Student: The target is a bacterial HTH arsR-type domain-containing protein: MDKELAIESFAAFAQDSRLAIFRLLVREEPNGLPVGEISRRLGILPSTLSGHLGVLKRARLLKSTRHQREIHYCANLEAMNDLIGFMLEDCCNGQLENCSEMLSLLKSA

The starting minibinder is: MKEDELDKLMAKGFKAIIEILEDILEIMKERGGASTKEIKKFQKLIDFFEKKGEKIIKKLEDS

Modelled complex:
Amino acid sequence: MDKELAIESFAAFAQDSRLAIFRLLVREEPNGLPVGEISRRLGILPSTLSGHLGVLKRARLLKSTRHQREIHYCANLEAMNDLIGFMLEDCCNGQLENCSEMLSLLKSA
Amino acid sequence: MKEDELDKLMAKGFKAIIEILEDILEIMKERGGASTKEIKKFQKLIDFFEKKGEKIIKKLEDS
């Protein structure tokens, strides 16, 4: 993972509302949630939420999927795993394994 | 980017990652499918990030 991309990802996570959005979507794997439900569950105004979703999507931390006849936003767990790997390499010289196996278990159920 | 600004960003990133990892661990316990050994490995990863995050926060407080 490139250093500039990692910094963009940290900045996207490093805001209370955006972190809450990502954590909610992790709990909703693999289906995700539509924008209206995210707004309702977190109590974030739709106009504000749109901006936060844009930041997260630009940092590649969200994916959109079609679920039935709606567009759902899902957490991009591959991007999270890449960021974790970057943090481990930079901070600990690669002494710990990343969590790719555990994240795969979450996705598969 | 100054080293001080990078340290601040890293502290926020570590906090965010820790919270996300704790959520994932809780979900895995709720859904099952993860062994006791896998849960312990995941907890060690969380502990590592908590320790690193604390060091970065202390460094910022001393500056």

Where do they meet?

Tutor: The binder's two helices cover a mostly helical, hydrophobic target surface that includes F10, F13, M80, M87 and L88, with the charged R23 and R27 alongside. All structures and binding effects here are predictions, not experimental findings.

Student: The first mutant has F14M, I27P and F48I. In the first helix, F14 touches target M87, and I27 target V26, R27 and L106; in the second, F48 touches target L88 and C92. Would it lose grip?

Tutor: Yes, its predicted grip loosens, and no reliable pose emerges. Proline may disrupt the helix, though its effect isn't isolated.

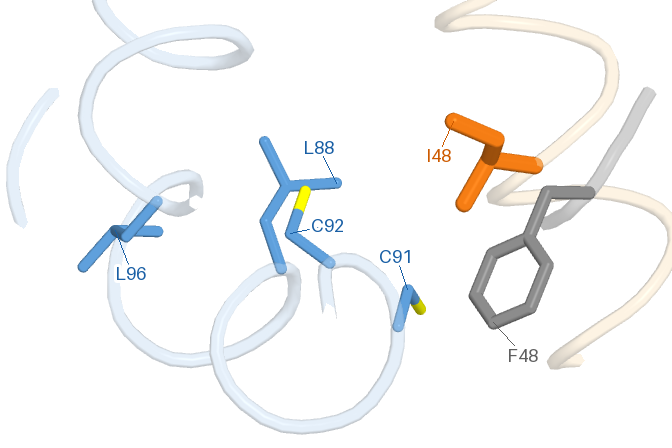
F48I near target L88, C91, C92 and L96, with the old side chain gray, the new orange and the target blue. Here and below, any dashes link polar atoms that lie close in one sampled model; the text goes by what most predictions agree on, which may be fewer bonds.

Student: R31 hydrogen-bonds to the target backbone at R27 and E29, and E38 touches target M102. Sort R31F with E38L: stronger binder, weaker binder, or no change?

Tutor: Weaker, as modelled, with no dependable pose. Phenylalanine's side chain cannot make those hydrogen bonds, which may contribute.

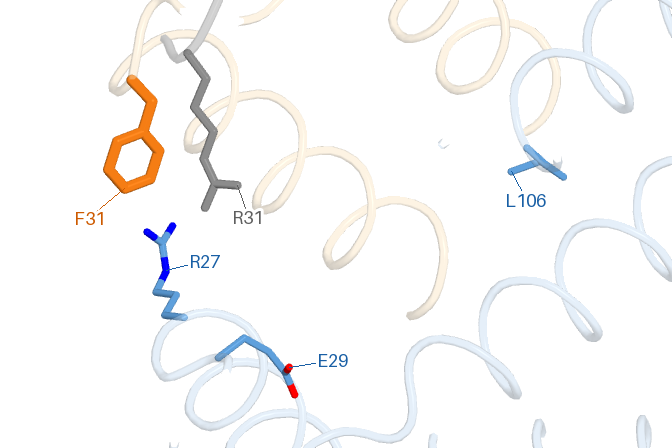
R31F beside target R27, E29 and L106.

Student: E19 forms a salt bridge with target R23, and L45 rests against target L88 and C99. Quick check on E19H with L45P: gain, loss, or wash?

Tutor: A predicted loss, with the binder's placement uncertain. A mid-helix proline and the removed charge are both plausible causes.

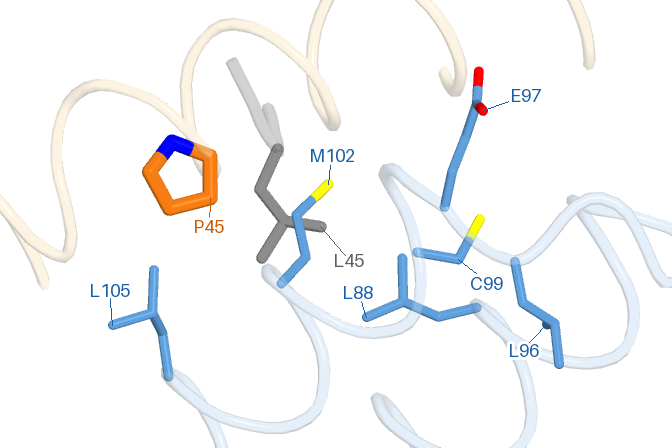
L45P among target L88, C99 and M102.

Student: R31 bonds to the target backbone, F42 touches target M102, and F49 meets target I84, M87 and L88. Would R31K, F42D and F49A loosen the grip?

Tutor: Yes, it is expected to loosen, and no trustworthy pose results. Removing both rings probably strips hydrophobic packing from the second helix.

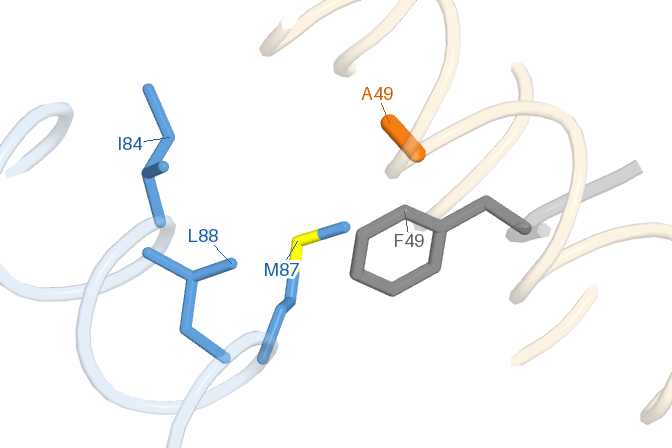
F49A facing target I84, M87 and L88.

Student: Still on the starting design, F42 meets target M102 and K52 meets target C91. Is F42M with K52E stronger, weaker, or unchanged?

Tutor: Predicted stronger, making this the best design so far. M42 has no consistent target contact and E52 still touches target C91, so the contacts don't explain the gain.

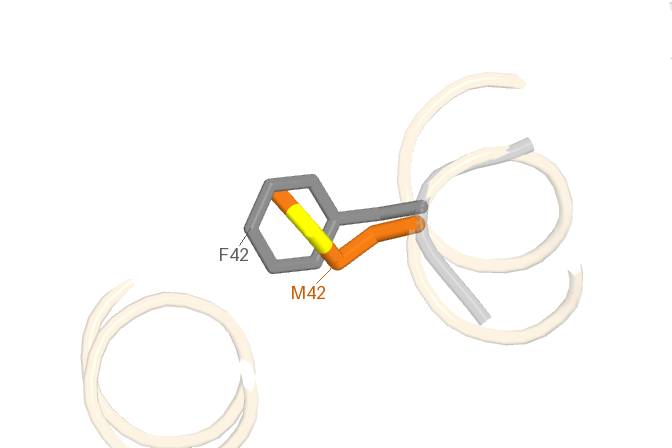
F42M, with the old binder overlaid on the new pose.

Student: In that design, D23 forms salt bridges with target R23 and R27, and F49 touches target I84 and M87. D23N with F49E: gain, loss, or wash?

Tutor: A computed loss. N23 trades the bridges for a hydrogen bond to target R23's backbone, and E49 keeps only target M87. Losing charge pairs and putting an acid on a greasy patch could both hurt.

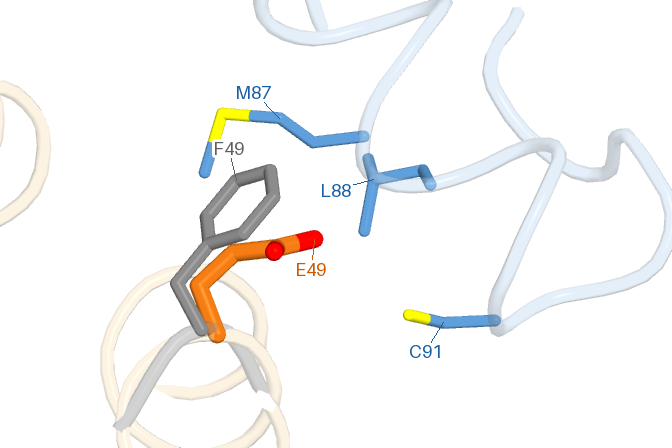
F49E near target M87, L88 and C91, with the old binder overlaid on the new pose.

Student: In the first helix, M10 lies against target F10, and I17 against target M87. Would M10E with I17V lose grip?

Tutor: No, the predicted grip tightens greatly, and both mutations carry forward. V17 touches target M80 and M87, and binder L6 gains target I7. E10 keeps target F10 but sits near the like-charged target D90. The smaller valine may seat the helix better, though neither mutation can take sole credit.

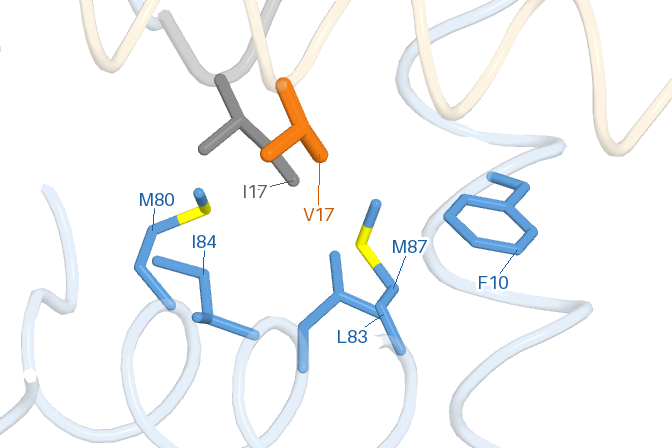
I17V among target F10, M80, L83, I84 and M87.

Student: L9 contacts target F10 and A11, L21 grazes target I84, and K44 has no regular partner. Which bin for L9S, L21T and K44S: stronger, weaker, or unchanged?

Tutor: Much weaker, by prediction. S9 only skims target F10, A11 and A14, while T21 and S44 hardly reach the target. Losing leucine's packing at position 9 is a likely contributor.

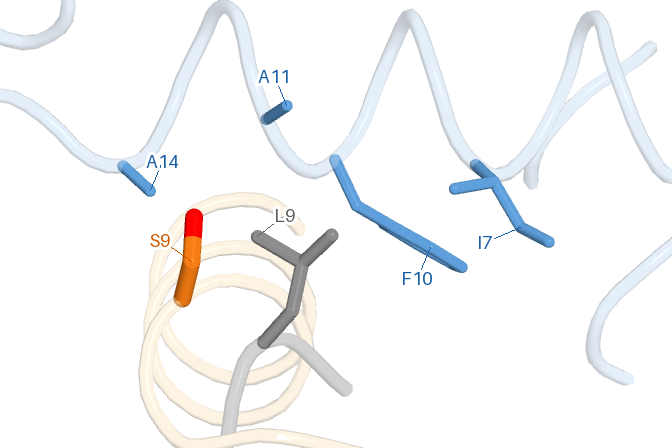
L9S beside target I7, F10, A11 and A14.

Student: E10 touches target F10 near target D90, and F49 covers target I84, M87 and L88. E10Q with F49Y: gain, loss, or wash?

Tutor: A large predicted loss. Q10 keeps target F10 without the like-charge pairing, but Y49 loses target M87. Its hydroxyl may suit that nonpolar patch poorly.

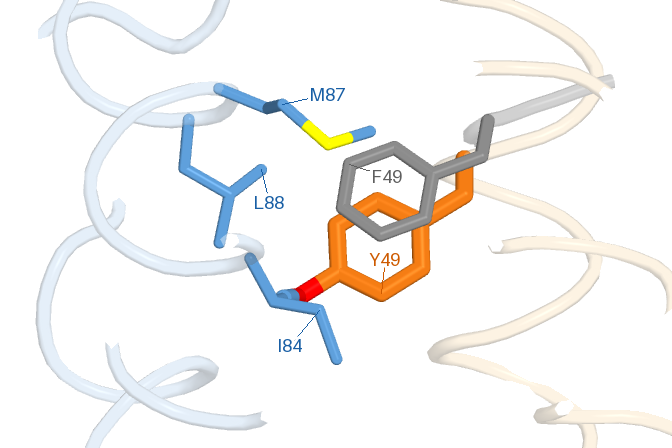
F49Y against target I84, M87 and L88.

Student: K41 leans on target L105, and F48 on target L88, C91 and C92. Would K41A with F48I lose grip?

Tutor: No, the modelled grip stays about the same, and the mutant isn't kept. A41 just brushes target M102, and I48 target L88, suggesting the old contacts are dispensable.

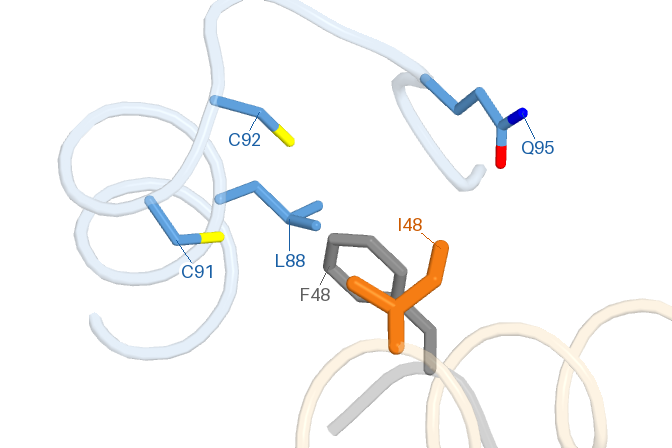
F48I near target L88, C91, C92 and Q95.

Student: V17 touches target M80 and M87, and E19 pairs with target R23. Is V17F with E19F stronger, weaker, or unchanged?

Tutor: Far weaker, as computed. F17 reaches target F10, M80, L83 and I84, while F19 loses the salt bridge. More contacts needn't mean a better fit: the ring at 17 may shift the helix.

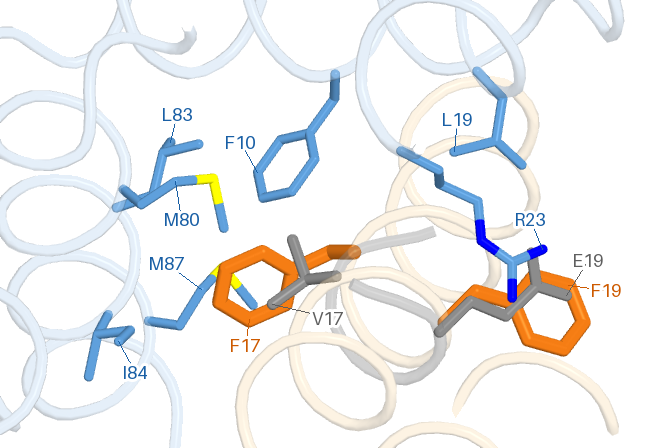
V17F and E19F with target F10, L19, R23, M80, L83, I84 and M87.

Student: F14 meets target M87 and C91, and I20 nestles among target F13, L19, F22 and M80. F14M with I20E: gain, loss, or wash?

Tutor: A heavy predicted loss, without a credible pose. Burying a charge in that hydrophobic pocket is probably costly, though F14M may contribute.

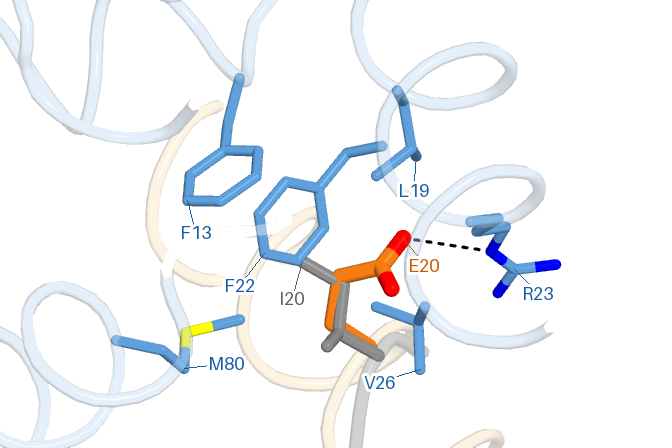
I20E among target F13, L19, F22 and M80.

Student: E19 pairs with target R23, F48 touches target L88, C91 and C92, and the terminal S63 has no lasting contact. Would E19A, F48I and S63Q loosen the grip?

Tutor: No, it is predicted to tighten, giving a new best design so far. I48 meets target C92 and L96, A19 grazes target R23, and Q63 stays free. Binder R31 gains a hydrogen bond to target L106's backbone, which may help. No mutation is isolated, but the salt bridge at 19 appears unnecessary.

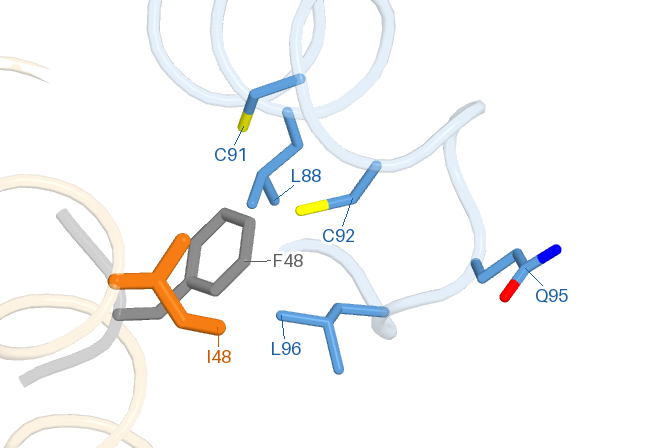
F48I beside target L88, C91, C92, Q95 and L96.

Student: I20 sits among target F13, L19, F22 and M80, and I27 touches target V26, R27 and L106. Sort I20V with I27L: stronger, weaker, or unchanged?

Tutor: Weaker in the prediction. V20 loses target F13 and L19, and L27 loses target V26. Valine probably underfills the pocket.

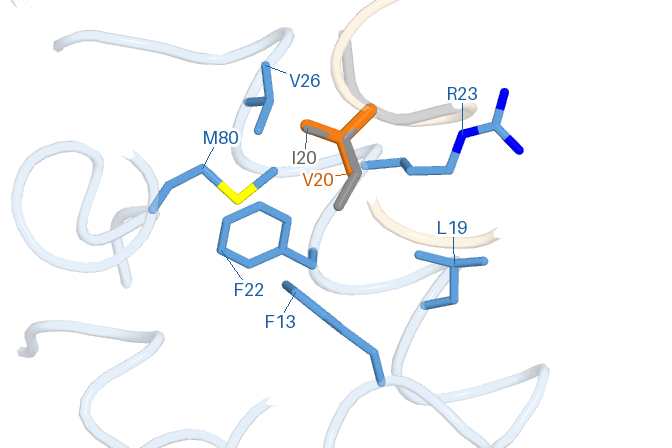
I20V among target F13, L19, F22 and M80.

Student: I27 has those same partners, and F49 covers target I84, M87 and L88. I27V with F49L: gain, loss, or wash?

Tutor: A predicted wash, so neither is kept. V27 loses target V26, while L49 retains target M87 and L88, apparently enough hydrophobic cover. Losing target V26 seems tolerable, which points toward I20V in the previous mutant.

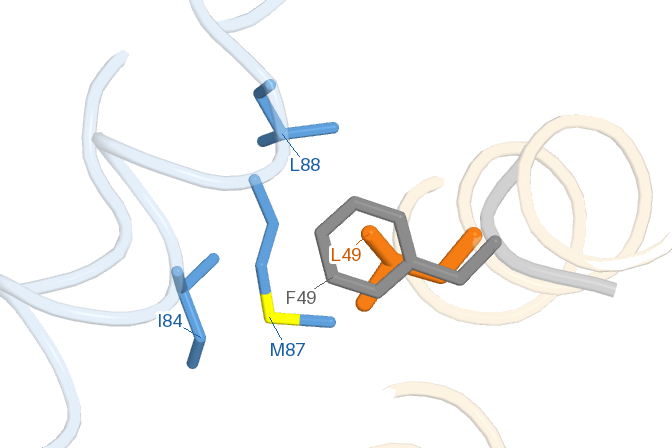
F49L facing target I84, M87 and L88.

Student: G13 lightly brushes target F10, as K44 does target L96. Would G13L with K44Q lose grip?

Tutor: Yes, the expected grip loosens sharply. L13 contacts target F10, F13 and M87, Q44 has no stable partner, and binder A16 loses target F13. Added bulk may prop the helix away.

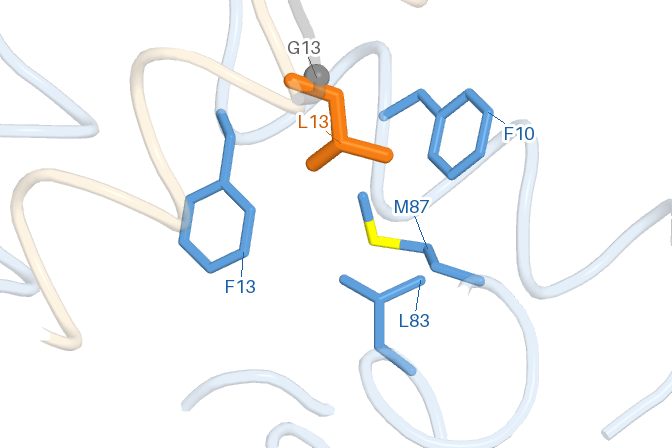
G13L against target F10, F13, L83 and M87.

Student: With G13 near target F10 and E38 on target M102, is G13M with E38L stronger, weaker, or unchanged?

Tutor: Much weaker, as modelled. M13 meets target F10 and M87, and L38 moves to target E101. Binder L9, E10 and A16 all lose contacts, again suggesting crowding at 13, although E38L may share the blame.

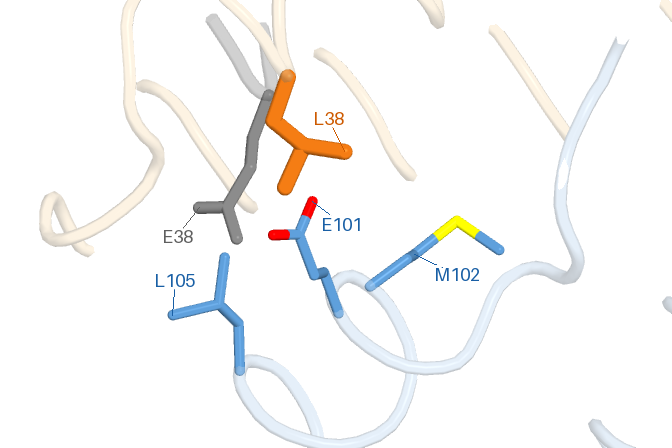
E38L beside target E101, M102 and L105.

Student: Which design is best overall?

Tutor: The one carrying M10E, I17V, E19A, F42M, F48I, K52E and S63Q. It has a confidently modelled interface and is predicted to bind far better than the start: MKEDELDKLEAKGFKAVIAILEDILEIMKERGGASTKEIKKMQKLIDIFEKEGEKIIKKLEDQ

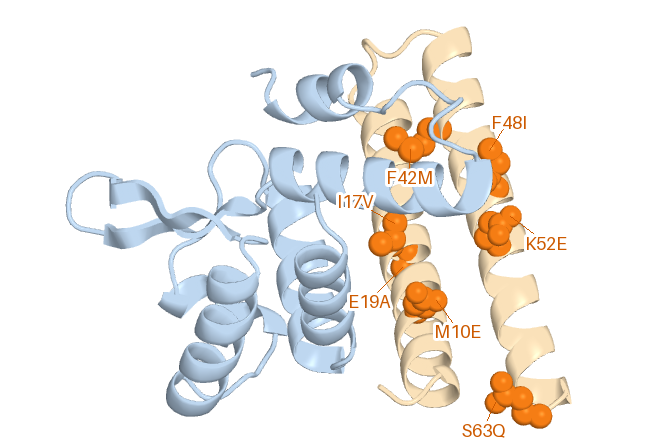
The final complex, target pale blue and binder pale orange, with changed side chains as orange spheres.

Student: What does this target want from a binder?

Tutor: The predictions favor a closely seated first helix with hydrophobic side chains of matching size: leucine at binder position 9, valine at 17 and isoleucine at 20, with glycine leaving room at 13. Beside that core, they favor keeping binder D23 paired with target R23 and R27, and binder R31 bonded to the target backbone. On the second helix, position 49 suits phenylalanine or leucine, while 42 and 48 need no ring.

Because the mutations come in groups, each preference is an inference. Still, the predictions argue against helix prolines, bulk at 13 or 17, a shorter side chain at 20, and polar or charged groups at 9, 20 or 49.